# Side-chain swaps in a minibinder for an Aspergillus ABM domain

The target was an ABM domain-containing protein from Aspergillus. Its site was a mostly helical surface running from Thr18 to Thr24 and from Ala85 to Lys101.

Target sequence: MSENLQFFTDLDPENPFTKQVQQTRGPVTLVNTFIVPQGKMDEFLRVWKDDAAFMKAQPGFLSAQLYRGVESNVIINVANWETSANLANAVLSSYFQENLKRYPEGLKICPQLLEKMAIPNLCTA

Starting binder, 63 residues: SQYSPEFNAIFKKNLREILREIIPSEKETDEAVEKLFQIADDSGDPDKFFEIRGIAASLAAAQ

Co-folded model of the target and the binder:
């Protein structure tokens, strides 16, 4: 995010994660997609485990589930938070920002902050 | 500000914690926090907040 901004991308450049996290919203879901360089999965997971332990202890953290793409080096984390402000606090923390530097070189990160949609008879929010 | 009061408060608190390591005066620290916040907020660029925090953290680490 901070010193490694060139490795961050946004699916919607008009509404980047840094803008989304600054809005008053809640509950929110962070879907964070990682493209892990070939041969670096173990290194990525060691750092991610420290990040996850930190996040689990933060105010407003609700849950997280890590997924790996089938036959792929793509990792997706789906995390639920009570509010966007709770997530902003965690992301701005010195621990999280310093831990970002530990990820393997060449890691690409695409965060997207989401809210559940209510679609009658199909989806609840 | 075009951003939430909650985010603005979190940003200022975080920046204050960083700048206290660099600036010995509480008054000067508070003044710097407000000025840097205003620069970020006036920029119209949501990334600016994170960039400014990163620069401050780098200066503190160089101490």
């Amino acid at each position: 995010m901070s010193e490694n901004l060139q490795f961050f991308t946004d699916l919607d450049p008009e509404n980047p994660f840094t803008k989304q996290v600054q809005q008053t919203r809640g509950p929110v879901t962070l879907v964070n997609t990682f493209i892990v360089p070939q041969g670096k999965m173990d290194e990525f997971l060691r750092v991610w485990k420290d990040d996850a332990a930190f996040m689990k202890a933060q105010p407003g953290f609700l849950s997280a589930q890590l997924y790996r793409g089938v036959e792929s080096n793509v990792i997706i984390n789906v995390a639920n938070w009570e509010t966007s402000a709770n997530l902003a606090n965690a992301v701005l923390s010195s621990y999280f920002q310093e831990n970002l530097k530990r990820y393997p070189e060449g890691l690409k990160i695409c965060p997207q902050l989401l809210e559940k949609m209510a679609i009658p008879n199909l989806c609840t929010a | 500000s075009q951003y939430s009061p909650e985010f603005n408060a979190i940003f200022k608190k975080n920046l204050r914690e960083i700048l206290r390591e660099i600036i010995p005066s509480e008054k000067e620290t508070d003044e710097a926090v407000e000025k840097l916040f205003q620069i970020a907020d006036d920029s119209g660029d949501p990334d600016k907040f994170f960039e400014i925090r990163g620069i401050a953290a780098s200066l503190a680490a160089a101490q």

All structures and binding outcomes here were computed, not measured. Each round made two swaps in the best binder so far, the incumbent, so neither swap's effect was isolated.

## Round 1: Asp47→Tyr and Arg53→Val

In the binder's third helix, Asp47 hydrogen-bonded to target Thr18, while Arg53 bonded to target Ser94 and the Leu92 backbone and lay against Leu92 and Gln97. The modelled interface improved greatly, and this variant became the incumbent.

Tyr47 only grazed Thr18, and Val53 rested on Leu92. Binder Phe11 also reached Leu92 and Asn14 bonded to target Asn89, although some bonds to target Gln22 and Thr24 disappeared. A compact nonpolar residue may have let the binder settle around the leucine.

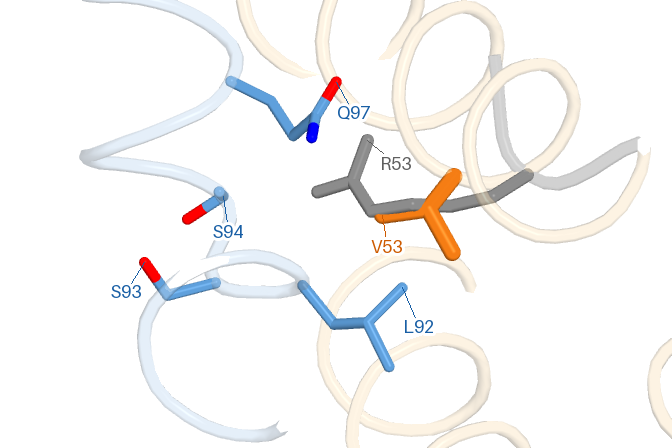
Arg53→Val near target Leu92, Ser94 and Gln97, with the old side chain gray, the new one orange and target residues blue. In every panel, a dashed line is a polar contact in that particular model; the text counts only contacts that most of the models share.

## Round 2: Glu6→Ser and Phe50→Tyr

Glu6, in the first helix, lay against target Ala85; Phe50, in the third, contacted target Thr18, Val21, Val91 and Leu92. Predicted binding was far weaker, and the incumbent stayed.

Ser6 merely brushed target Thr24, Tyr50 lost Val21, and binder Phe49 left target Gln22. The added hydroxyl probably suited this greasy patch poorly.

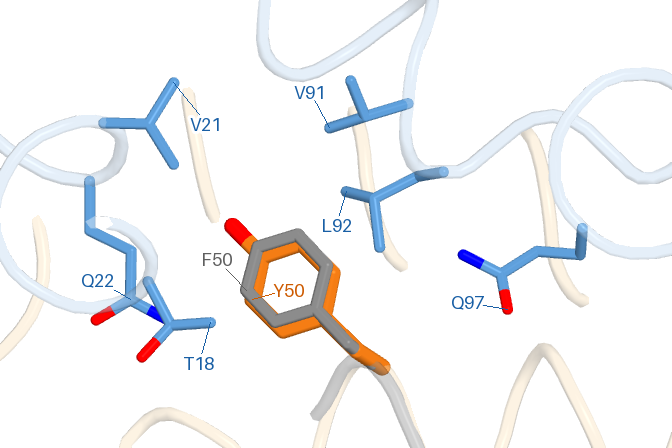
Phe50→Tyr among target Thr18, Val21, Val91 and Leu92.

## Round 3: Ile18→Val and Val53→Ala

First-helix Ile18 rested on target Ser94, and Val53 on target Leu92. Predicted binding was essentially unchanged, so the incumbent remained.

Val18 hardly reached Ser94, and Ala53 touched target Gln97 instead of Leu92. Both positions appeared to tolerate a smaller nonpolar group.

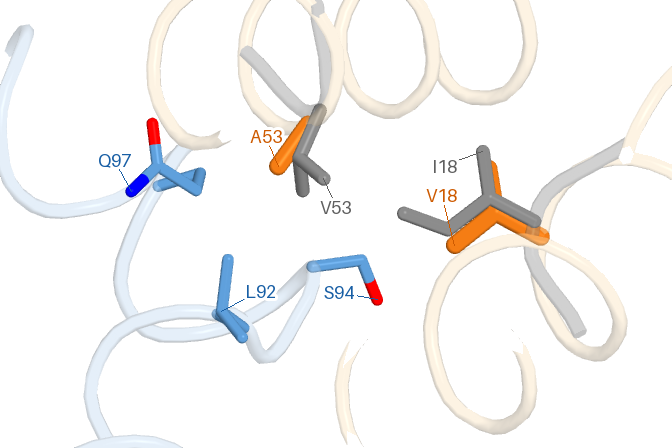
Val53→Ala and Ile18→Val beside target Leu92, Ser94 and Gln97.

## Round 4: Glu6→Phe and Ile18→Thr

Glu6 contacted target Ala85, and Ile18 target Ser94. The variant was a poorer predicted binder and was dropped.

Phe6 lay on target Thr24 instead, Thr18 of the binder scarcely met Ser94, and binder Phe50 lost target Val91. The new ring may have shifted the binder's seating.

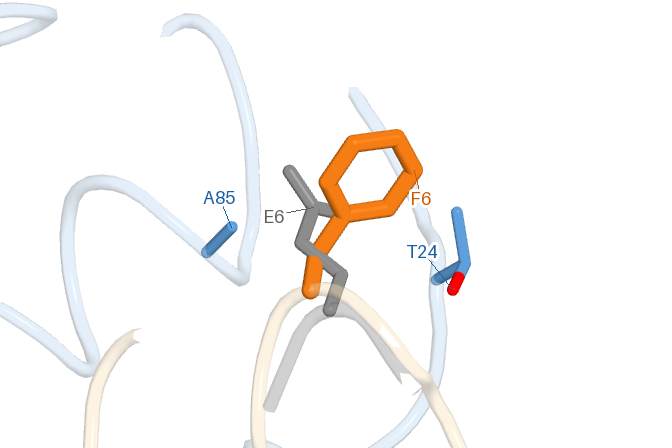
Glu6→Phe near target Thr24 and Ala85.

## Round 5: Phe50→Ser and Gly54→Arg

Phe50 filled the target's nonpolar patch, while Gly54, a turn along, skimmed target Gln97 and Glu98. The modelled interface deteriorated sharply, leaving the incumbent in place.

Arg54 bonded to Gln97, but Ser50 made only glancing contacts, and binder Phe11 and Phe49 lost target Leu92 and Gln22. A new polar bond seemingly could not replace a buried ring.

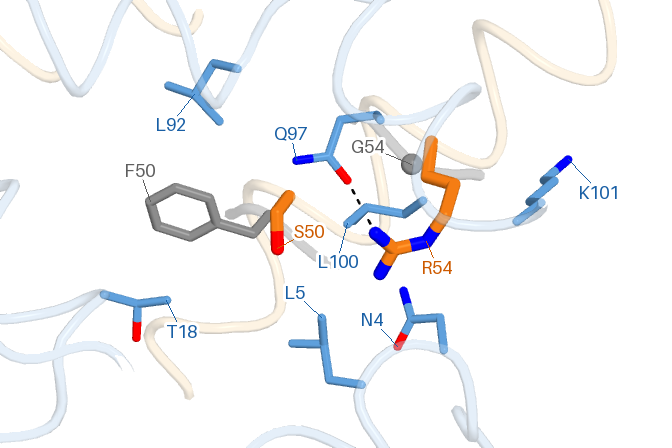
Phe50→Ser and Gly54→Arg with target Thr18, Leu92 and Gln97.

## Round 6: Asn14→His and Pro46→Asp

First-helix Asn14 bonded to target Asn89 and touched Leu92. Pro46, early in the third helix, lay on target Thr18 and Lys19, its backbone bonding to Gln22. Predicted binding weakened, and neither swap was kept.

Both replacements preserved those contacts, and His14 added target Ser93 and the Asn89 backbone. However, binder Ser4 and Phe49 lost Gln22, and Phe11 lost Leu92, suggesting a looser fit elsewhere.

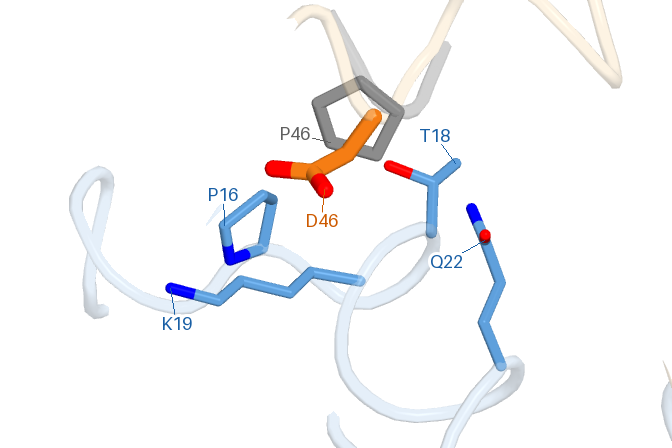
Pro46→Asp beside target Thr18, Lys19 and Gln22.

## Round 7: Ser58→Asp and Ala61→Lys

Late in the third helix, Ser58 hydrogen-bonded to target Glu98 and Lys101, and Ala61 touched Glu98. This pair gave a poorer predicted binder, so the incumbent stood.

Salt bridges joined Asp58 to Lys101 and Lys61 to Glu98, but Asp58 also sat near the like-charged Glu98. That repulsion may have outweighed the attractions.

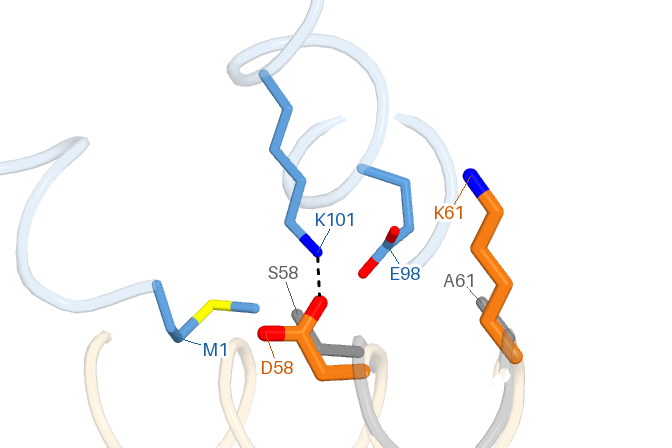
Ser58→Asp and Ala61→Lys facing target Glu98 and Lys101.

## Round 8: Ser4→Asn and Gly54→Ala

Ser4, in the binder's opening loop, bonded to the backbone of target Gln22; Gly54 skimmed target Gln97 and Glu98. Predicted binding was stronger, and both swaps entered the new incumbent.

Asn4 kept the Gln22 bond and added one to target Thr24, plausibly through its longer reach. Ala54 gained no contacts, though alanine generally steadies a helix better than glycine.

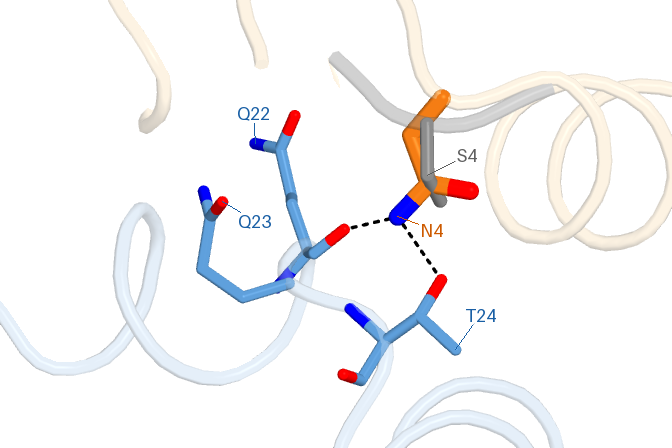
Ser4→Asn alongside target Gln22, Gln23 and Thr24.

## Round 9: Phe7→Leu and Ala61→Lys

First-helix Phe7 spanned target Gln22, Ala88 and Leu92, while Ala61 now just brushed target Glu98. The result was a much poorer predicted binder and was discarded.

Lys61 lay against Glu98, but Leu7 reached only Gln22, and binder Phe11 and Phe49 lost their contacts. Leucine was probably too small to bridge both stretches of the site.

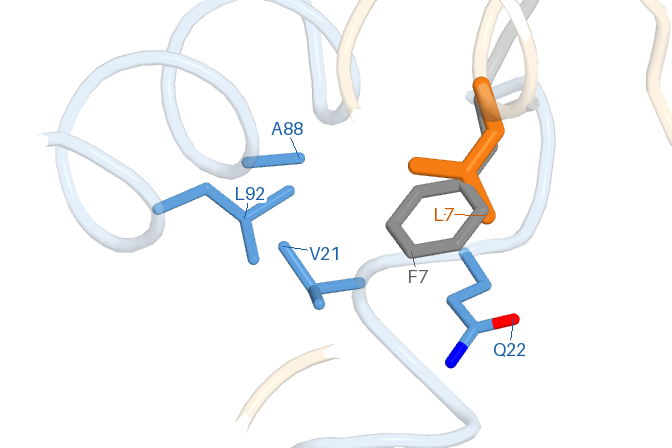
Phe7→Leu among target Gln22, Ala88 and Leu92.

## Round 10: Asn14→Leu and Ile55→Gly

Asn14 bonded to target Asn89 and touched Leu92; third-helix Ile55 had no lasting target contact. The modelled interface deteriorated badly, and the incumbent was retained.

Leu14 touched both residues but could not hydrogen-bond, and Gly55 grazed target Met1. Binder Lys13 lost Asn89, Phe11 lost Leu92, and Tyr47 lost target Leu5. Missing polar bonds or a glycine-loosened helix could be responsible.

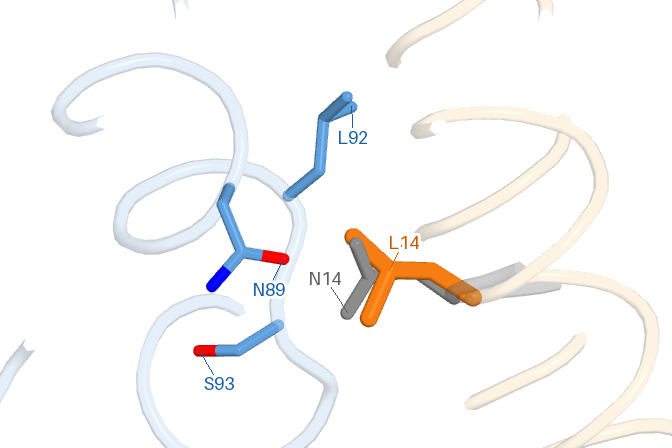
Asn14→Leu near target Asn89, Leu92 and Ser93.

## Round 11: Phe11→Met and Pro46→Tyr

First-helix Phe11 rested on target Leu92, and Pro46 met target Thr18, Lys19 and Gln22. Predicted binding fell steeply, so neither swap survived.

Met11 hardly touched Leu92. Tyr46 contacted the same residues as proline but lacked the backbone bond to Gln22, which binder Phe49 also left. The rigid originals likely fitted more snugly.

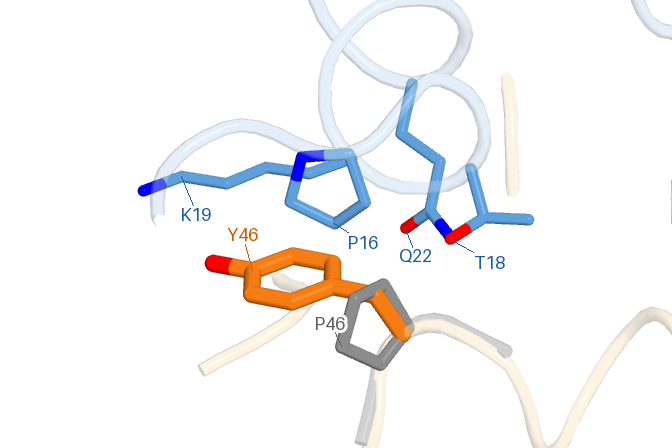
Pro46→Tyr against target Thr18, Lys19 and Gln22.

## Round 12: Lys13→Leu and Asn14→Leu

These first-helix neighbours both hydrogen-bonded to target Asn89. With the two leucines, predicted binding was far weaker, and the incumbent held.

The variant could not be placed reliably, so its contacts were unknown. Depriving Asn89 of polar partners was a plausible cause.

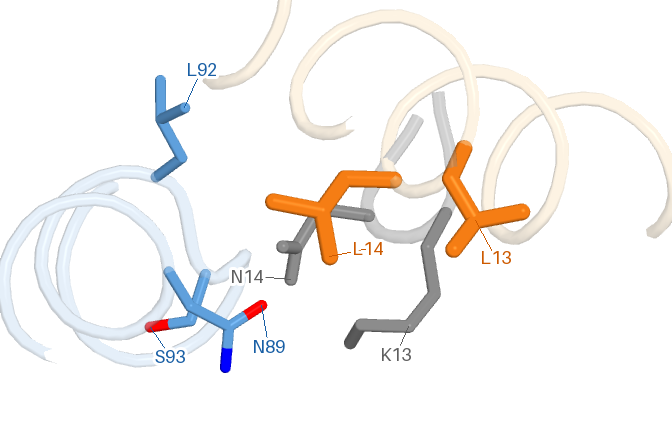
Asn14→Leu and Lys13→Leu by target Asn89, Leu92 and Ser93.

## Round 13: Phe7→Ala and Asn14→Thr

Phe7 bridged target Gln22, Ala88 and Leu92, and Asn14 bonded to target Asn89. A much poorer predicted binder resulted, and it was set aside.

Its position on the target was uncertain. Alanine presumably left a gap, while threonine may have been too short to reach Asn89.

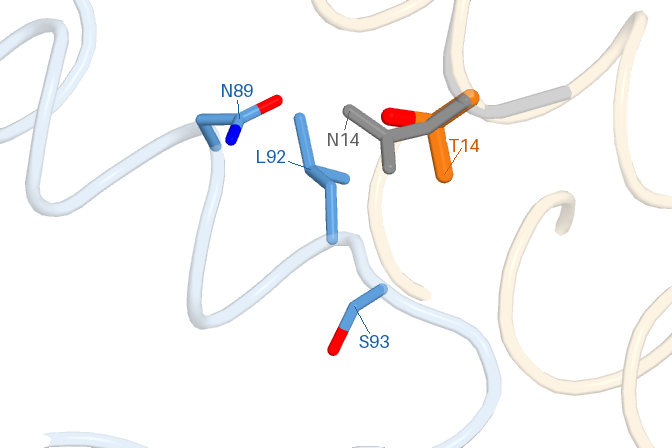
Asn14→Thr near target Asn89 and Leu92, with the variant laid onto the earlier design's pose.

## Round 14: Glu6→Phe and Phe7→Gln

Glu6 touched target Ala85, next to Phe7 on target Gln22, Ala88 and Leu92. The modelled interface deteriorated severely, and the incumbent carried on.

No dependable binding arrangement emerged. A ring at position 6 apparently could not stand in for one at position 7.

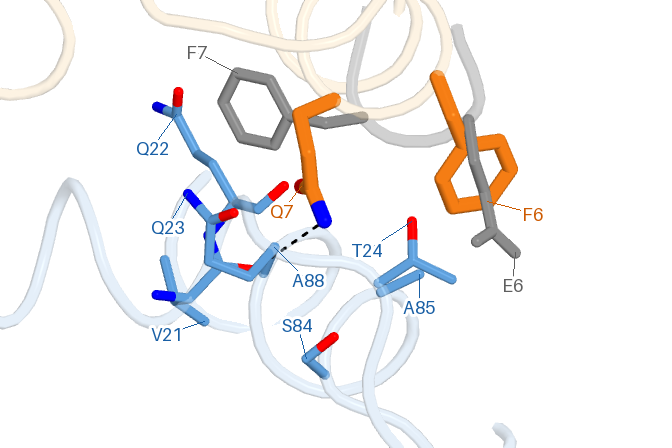
Phe7→Gln and Glu6→Phe near target Gln22, Thr24, Ala85 and Ala88.

## Round 15: Tyr47→Phe and Ile55→Arg

Tyr47 now lay against target Leu5 and Thr18, while Ile55 had no regular partner. Predicted binding stayed about level, and the incumbent was kept.

Phe47 only brushed Thr18, and Arg55 found no steady contact. The tyrosine's packing therefore seemed to contribute little.

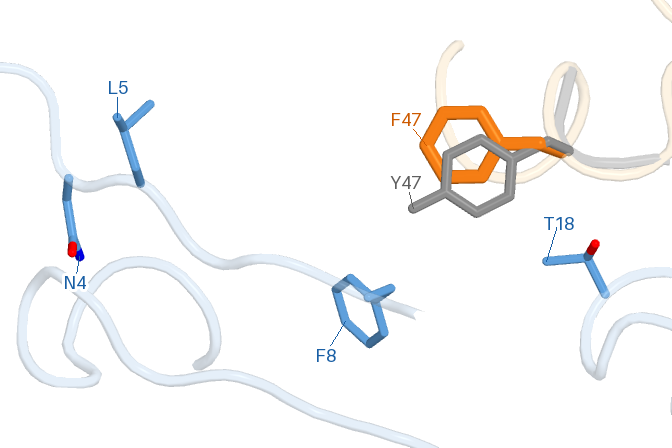
Tyr47→Phe beside target Leu5 and Thr18.

## Round 16: Asn14→Ala and Val53→Lys

Asn14 bonded to target Asn89, and both it and Val53 touched target Leu92. Predicted binding weakened drastically; the swaps were rejected.

The model gave no trustworthy placement. Losing the amide, putting a charge beside Leu92, or both could have been the cause.

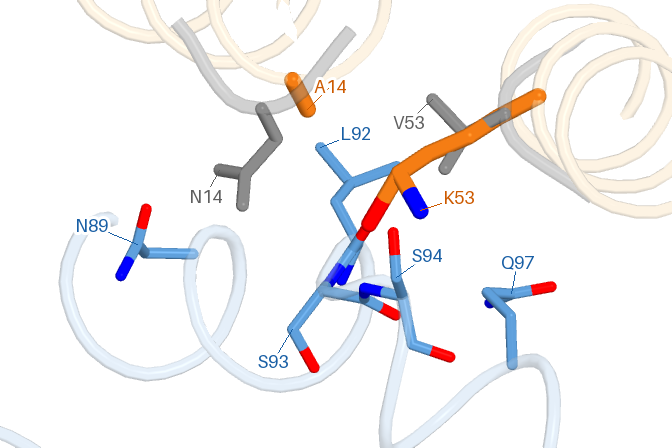
Val53→Lys and Asn14→Ala around target Asn89, Leu92 and Gln97.

## Round 17: Lys13→Arg and Tyr47→Asp

Lys13 bonded to target Asn89, and Tyr47 contacted target Leu5 and Thr18. The modelled interface improved, making this variant the incumbent.

Arg13 kept the Asn89 bond, perhaps with better geometry, and Asp47 restored the original bond to Thr18. This reversal suggested, without proving, that round 1 owed more to Val53 than to Tyr47.

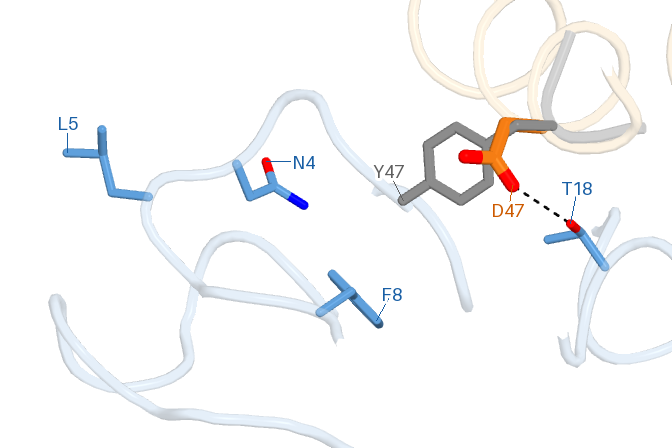
Tyr47→Asp near target Leu5 and Thr18.

## What the target wants from a binder

The round 17 design was the best overall, a far better predicted binder than the start, with a confidently modelled interface. It carried Ser4→Asn, Lys13→Arg, Arg53→Val and Gly54→Ala.

Final binder: SQYNPEFNAIFKRNLREILREIIPSEKETDEAVEKLFQIADDSGDPDKFFEIVAIAASLAAAQ

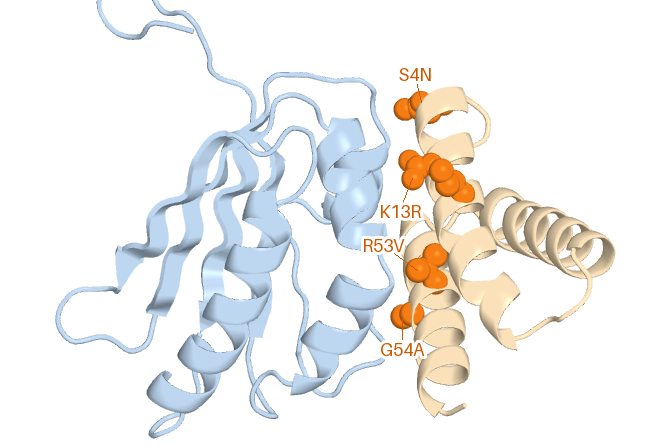
The final complex, with the target pale blue, the binder pale orange and side chains that differ from the start as orange spheres.

The predictions favored a nonpolar core around target Leu92: phenylalanines at binder positions 7, 11 and 50, with small valine or alanine at 53. Binder Pro46 and Phe49 supported it at target Gln22.

Around that core, they favored hydrogen-bonding side chains: binder Asn4 for target Gln22 and Thr24, Arg13 and Asn14 for target Asn89, Asp47 for target Thr18, and neutral Ser58 between target Glu98 and Lys101.

They argued against shrinking the core rings or making them polar, replacing binder Asn14 or Pro46, putting a long charged side chain at 53, and setting an acid beside target Glu98. Because the swaps came in pairs, each of these preferences remains an inference.